Our target was a bacterial cytidine deaminase, the enzyme that converts cytidine to uridine. The site lay where an alanine-rich helix near its N-terminus runs beside a strand.

The target sequence: MTDFDKQALLDAASAARGSAYAPYSKFRVGAALLARDGRVFLGANVENAAYGSTICAERVALPAAVVAGARDFVALAVVGDGDGPVTPCGACRQVLFEFCPQLIVLAGGADGSSRRYLLGADLLPDGFGPIRLNEGQ

The starting nanobody: EVQLVESGGGVVQPGGSLRLSCAASGSISGIISWYWYRQAAGIERELIATILGDGDTNYVDSVKGRFTISRDNSENTMYLQMNSLRAEDTGLYYCAALVRRGDFGIFYWGQGTLVTVSS

This is the structural model for those sequences.
Amino acid sequence: MTDFDKQALLDAASAARGSAYAPYSKFRVGAALLARDGRVFLGANVENAAYGSTICAERVALPAAVVAGARDFVALAVVGDGDGPVTPCGACRQVLFEFCPQLIVLAGGADGSSRRYLLGADLLPDGFGPIRLNEGQ
Amino acid sequence: EVQLVESGGGVVQPGGSLRLSCAASGSISGIISWYWYRQAAGIERELIATILGDGDTNYVDSVKGRFTISRDNSENTMYLQMNSLRAEDTGLYYCAALVRRGDFGIFYWGQGTLVTVSS
């Protein structure tokens, strides 16, 4: 069974916000990254007093998945505090694109709203990845 | 493998109370989070309550103050105490759990228990 429940993944991302360290912005973000084999990797933002060292929720979840041997991903849910869907930042879009240009991205808000995107088609069109690098860059 | 089984559903009058249980069995090393969902006829399943492994809880506005989620980690069982029930609370109530597997989680789902609120 390879179907996944989109709402369950959003709910897991929403719950993961409770693990965030966000004392500076007061804005928590949770992430749930689903691998094709059914494993779910959670993340939450970890802020830093040196703001450039802040790690987004997606960049907590993705490296954990890679280190655990997962390289084939289906979907990512990202949920932030506040109303309306929260989408990954540009750096997170690029990091995710490296592994799965076809990734389904479910962006949610604390108000329960959500929107579905395809990473490559909607969020990072004409993205740079291993295929383009190998084609002579 | 893990199975989740809900119980405690039934017919109740408006203003009444019910207590739902969700028992997890099988190979359980830990539960990252527990979820209660409900589904009224013809409507998408909605999350109504969450409890994390550390005990933190969250509720949607429509049940806040009326429903209480809790768990017993030693018995791998989650509960939903539903008070002040209304007709619009009628539906199938599902539990779900994100069960820990080393460095990741796996979702498991129950089959649902029916709650009917009618006079």

Numbering runs sequentially along each chain, not by an antibody scheme. Every structure and change in binding here was predicted rather than measured.

At the outset, the binder's Y35, Y37 and L47 gathered around target D11, and its R45 formed a salt bridge with target D5. Its CDR3 loop lay against the target strand from R39 to L42. Each variant was built on the best design so far, the current lead.

## Variant 1

The modeling suggested that L98->I with F107->S, versus the starting design, greatly loosened binding. Binder L98 had rested on target V40 and L42, and binder F107 on target A8, L9 and V40. No reliable pose emerged. Serine probably left that nonpolar patch uncovered, though isoleucine may also have fitted poorly.

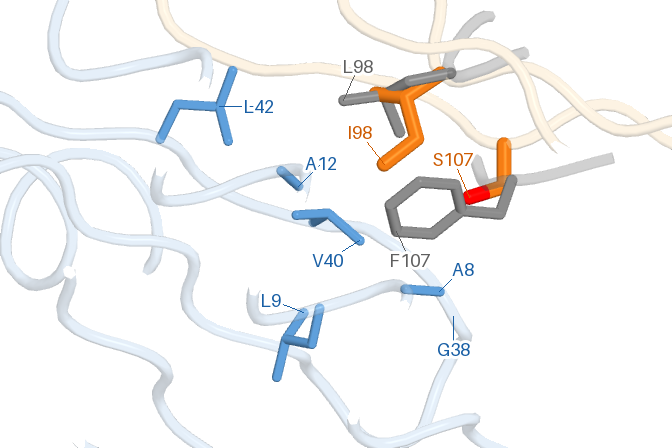
F107->S and L98->I near target A8, L9, V40 and L42, with old side chains gray, new ones orange and target residues blue. Here and below, any dashes link polar atoms that lie close in one sampled model; the discussion ignores those that don't recur across predictions.

## Variant 2

Put simply, F104->V with I106->F was predicted to make this binder stick far less tightly. Both original residues had leaned on target R39, with binder F104 also reaching target F41. The variant could not be placed confidently, so a ring at 106 apparently could not substitute for one at 104.

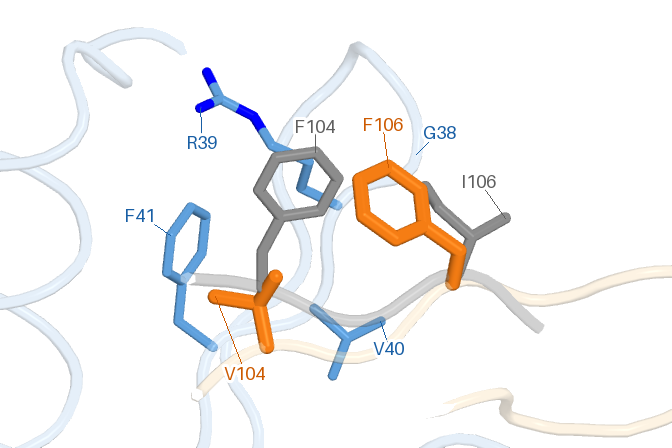
F104->V and I106->F beside target R39 and F41.

## Variant 3

Introducing I32->F and F104->Y gave a predicted improvement in binding, and this became the current lead. Binder I32 had only grazed target L42, whereas phenylalanine settled against it. Binder Y104 kept the contacts with target R39 and F41. Fuller nonpolar packing may explain the gain, but either replacement could have contributed.

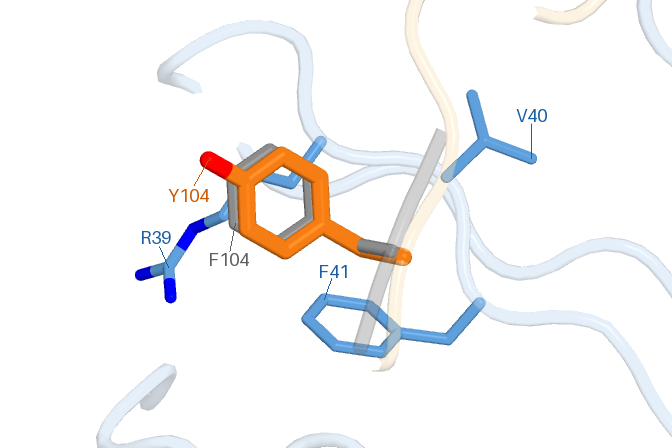
F104->Y beside target R39, V40 and F41.

## Variant 4

On the matter of L98->K and Y104->G, predicted binding suffered badly, and no dependable pose remained. Lysine brought a charge to where leucine had met target V40 and L42, while glycine removed the ring lying on target R39 and F41. Both were plausibly costly.

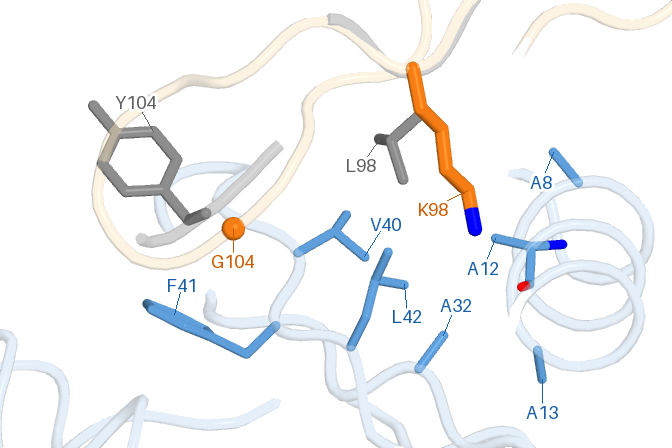
Y104->G and L98->K, laid onto the earlier design's pose, near target A12, V40, F41 and L42.

## Variant 5

The modeled complex suggested that S33->A with G105->Y tightened binding, and both were carried forward. Binder residue 33 still just brushed target A15. Binder Y105 kept glycine's backbone hydrogen bond to target V40 and added a ring against target L42, a plausible source of the gain.

Nearby, binder F32 gained target A15 and A16, and binder L98 gained target A12, while the binder's L98 and F107 both left target V40.

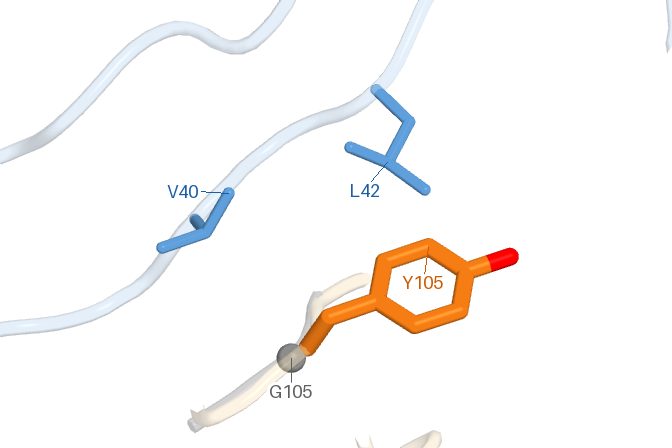
G105->Y beside target V40 and L42.

## Variant 6

In short, L52->V with Y105->W made the modeled binder stick less tightly. Binder residue 52 still met target A15, and 105 still held target V40 and L42. Binder L98 lost target A12, while binder F107 regained target V40. Perhaps the larger ring disturbed its neighbors.

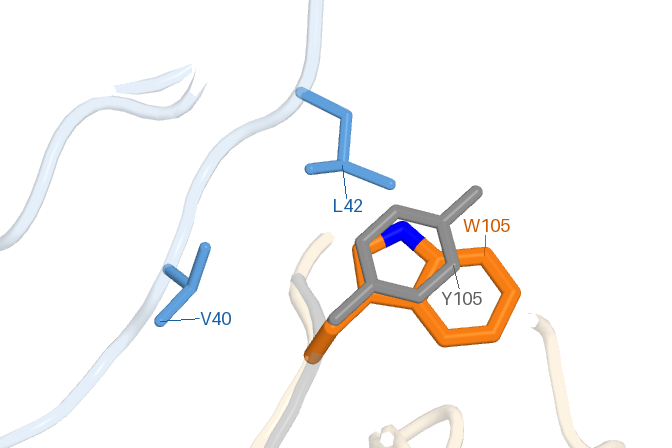
Y105->W beside target V40 and L42.

## Variant 7

Bringing in F32->T and F107->V produced a steep decline in predicted binding, with no trustworthy pose. Binder F32 had covered target A15, A16 and L42, and binder F107 had covered target A8. Alanines project very little, so the shorter replacements may have been unable to reach them.

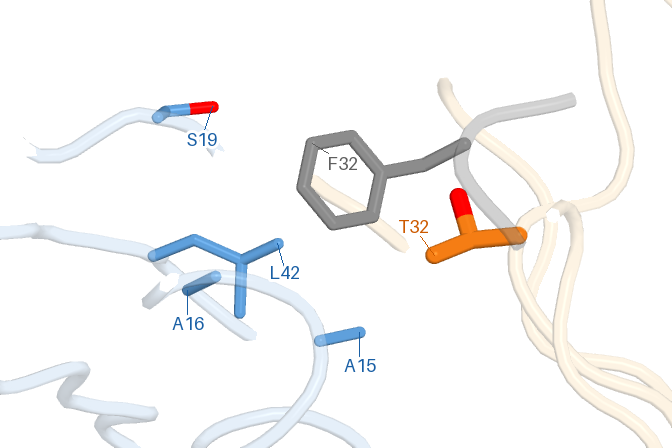
F32->T near target A15, A16, S19 and L42.

## Variant 8

As for D103->V with Y105->M, computed binding suffered. Binder residue 103 still only skimmed target F41 and A68. Methionine preserved the backbone bond to target V40 and the contact with target L42, but binder L98 lost touch with L42. A flexible chain may have supported this cluster less well than a ring.

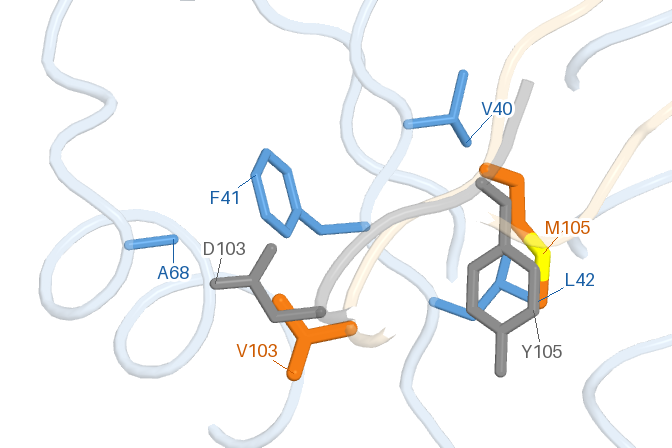
Y105->M and D103->V near target V40, F41, L42 and A68.

## Variant 9

The modeling suggested that L52->W with Y105->I, versus the current lead, loosened binding severely. The old residues had contacted target A15, V40 and L42; the new ones could not be placed reliably. Tryptophan might have crowded the helix, or branched isoleucine might have sat badly against the strand.

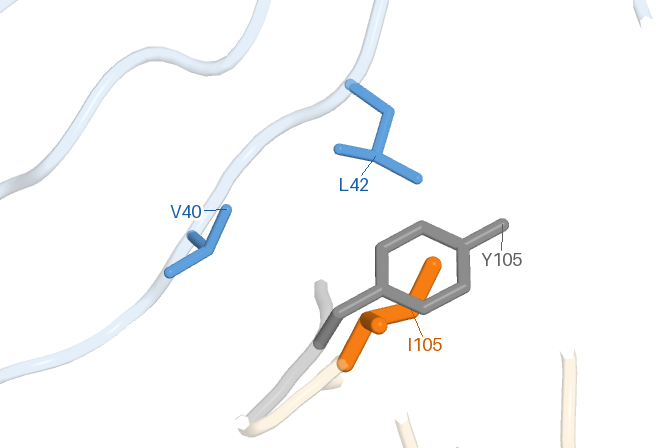
Y105->I, laid onto the earlier design's pose, beside target V40 and L42.

## Variant 10

Put simply, F32->S with Y105->R was expected to make the binder stick much less tightly. Arginine retained tyrosine's contacts, but serine gave up target A15, A16 and L42. Despite new contacts elsewhere, binder Y37 lost its hydrogen bond to target D11, and binder L98 lost target A12 and L42. The nonpolar cluster seemed to have come apart.

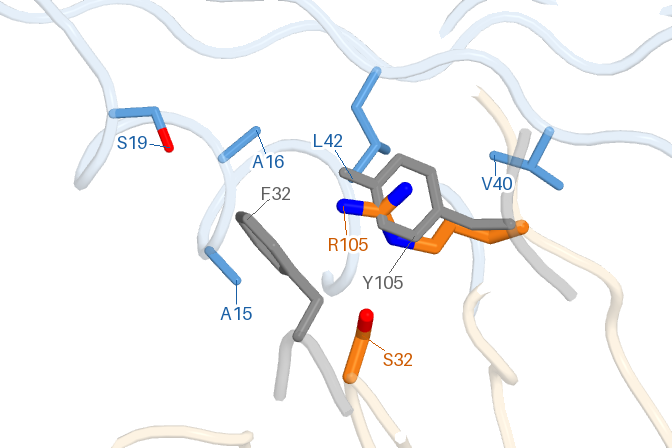
Y105->R and F32->S near target A15, A16, V40 and L42.

## Variant 11

Introducing Y35->I and L52->I brought a decline in predicted binding. Binder Y35 had lain against target D11 and hydrogen-bonded to its backbone; isoleucine, shorter and lacking a hydroxyl, made no lasting contact. That loss probably mattered more, since binder I52 kept target A15 and added G18.

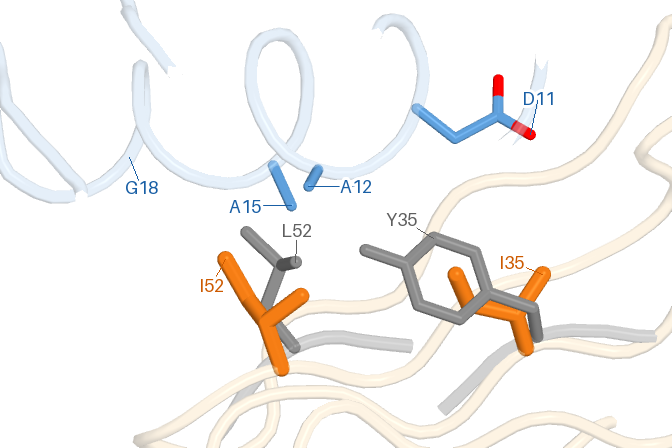
L52->I and Y35->I near target D11, A15 and G18.

## Variant 12

With F32->M and L98->V, modeled binding suffered heavily, and no convincing pose was found. Together, the original residues had covered target A12, A15, A16 and L42. Both replacements were nonpolar, suggesting that shape and reach mattered as well as greasiness.

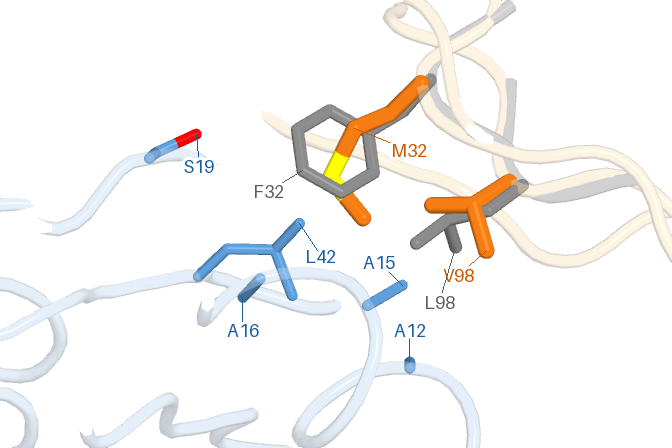
F32->M and L98->V near target A12, A15, A16 and L42.

## Variant 13

The modeled complex suggested that L52->T with Y105->L greatly loosened binding. Binder L105 kept tyrosine's contacts, but the smaller, more polar T52 let go of target A15, perhaps removing a support. The pose shifted: binder F32 traded target A16 and L42 for A12, and binder Y35 moved its packing from target D11 to A8.

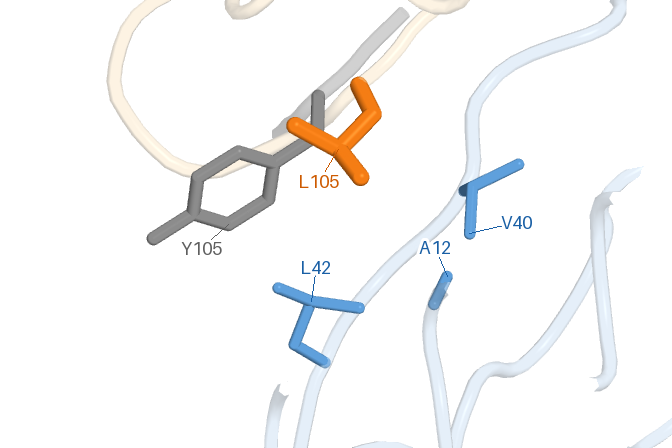
Y105->L near target A12, V40 and L42.

## Variant 14

In plain terms, L52->I with L98->M was predicted to make the binder stick far less tightly. Binder I52 stayed on target A15, while binder M98 kept target A12 but exchanged L42 for V40. Leucine's fit against L42 may have mattered, although such modest contact changes hardly explain so large a drop.

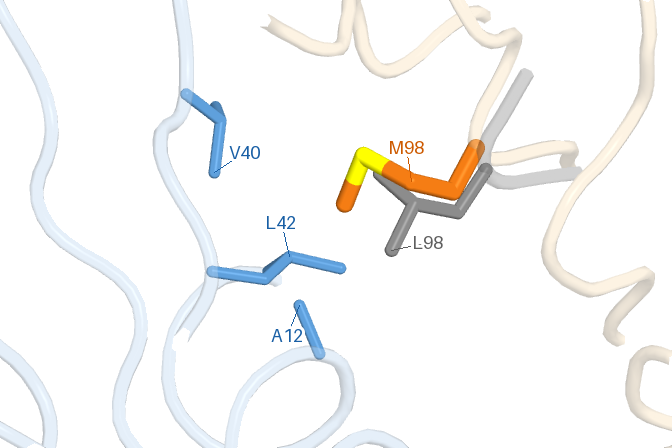
L98->M near target A12, V40 and L42.

## Variant 15

Putting in D103->N and Y105->K gave a large decline in computed binding. Both positions kept their contacts, and binder L98 lost target A12. The contacts leave the size of the effect unexplained, though a charge near the target's nonpolar L42 may have been unwelcome.

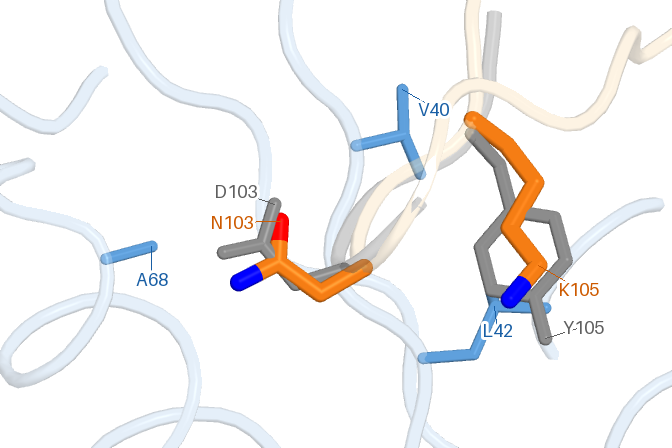
Y105->K and D103->N near target V40, L42 and A68.

## Variant 16

On the matter of F32->L and D103->I, predicted binding was essentially unaffected, so the current lead stayed. Binder L32 covered target A12, A15 and L42, while binder I103 remained peripheral. The pose shifted, breaking binder Y37's hydrogen bond to target D11 and the salt bridge to target D5. New contacts, including a hydrogen bond from binder Y35 to the target's A8 backbone, may have compensated.

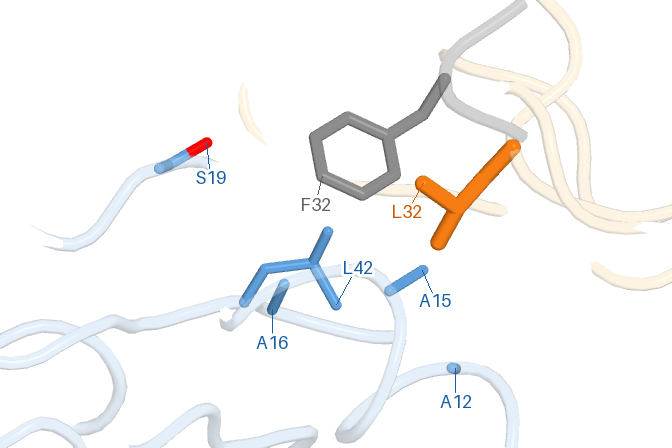
F32->L near target A12, A15, A16 and L42.

## Variant 17

The modeled complex suggested that G53->D with R101->Y tightened binding, making this the current lead. Neither position touched the target steadily, before or after. Binder W109 gained packing against target D5, and binder L47 lost target D11. These contacts do not readily explain the improvement; an indirect effect of charge or loop shape is possible.

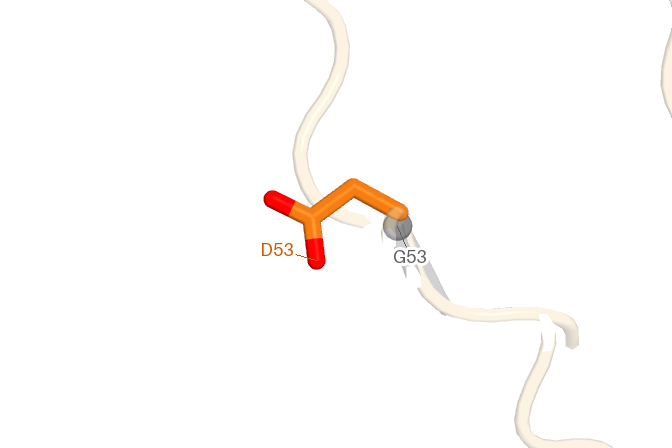
G53->D, with no target residue close enough to be drawn.

## Variant 18

Put simply, F32->I with Y101->Q left the binder predicted to stick about as before, and neither was kept. Binder I32 retained target A15 but lost A16 and L42, while binder residue 101 still made no stable contact. The pose shifted, with the binder's Y35 and Y37 moving their hydrogen bonds from target D11 to A8 and D5, respectively, perhaps offsetting the lost packing.

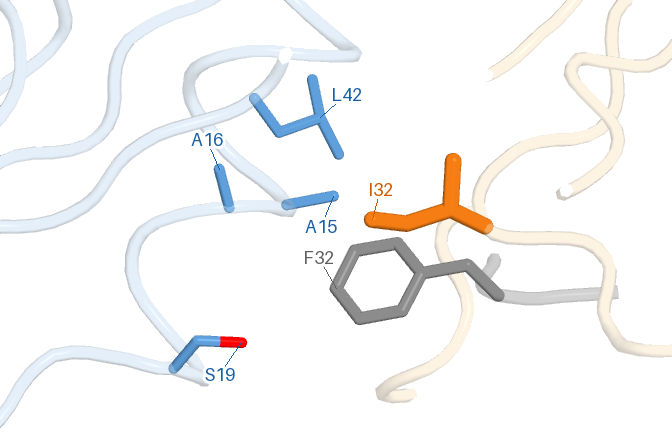
F32->I near target A15, A16, S19 and L42.

## What the predictions favored

The best design was variant 17, which carried I32->F, S33->A, G53->D, R101->Y, F104->Y and G105->Y. It had a confidently modeled interface and was predicted to bind far better than the start.

Its sequence: EVQLVESGGGVVQPGGSLRLSCAASGSISGIFAWYWYRQAAGIERELIATILDDGDTNYVDSVKGRFTISRDNSENTMYLQMNSLRAEDTGLYYCAALVRYGDYYIFYWGQGTLVTVSS

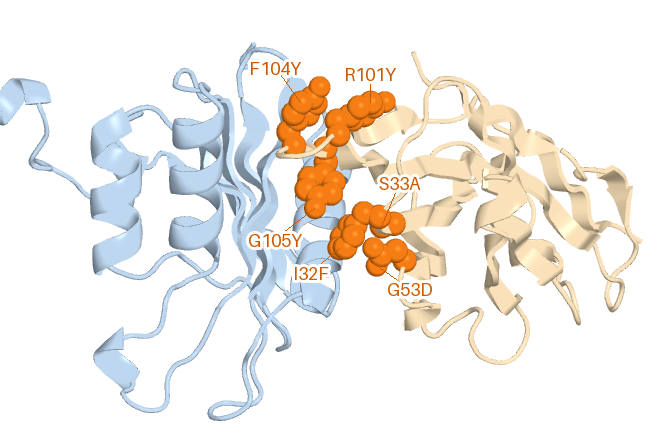
The whole final complex, with the target pale blue, the binder pale orange and side chains that differ from the start as orange spheres.

So what did this target want? Replacements came in pairs, so each position's role remains an inference. The predictions favored nonpolar cover for target A8, A12, A15, A16 and L42, supplied by the binder's F32, L52, L98 and F107. Position 32 had some latitude, accepting leucine or isoleucine in shifted poses, whereas every variant that replaced L52, L98 or F107 fared worse.

Along the strand, they favored an aromatic ring at binder 104 against target R39 and F41, and tyrosine at binder 105, its backbone bonded to target V40 and its ring on L42. The binder's Y35 and Y37 provided hydrogen bonds to target D11, while its R45 and W109 held target D5.

The choices to avoid, by these predictions, were small polar residues at binder 32 or 52, charge at 98 or 105, and removal of the rings at 35, 104 or 107. Bulk alone was not enough: no variant with another large side chain at 105 matched the lead carrying tyrosine.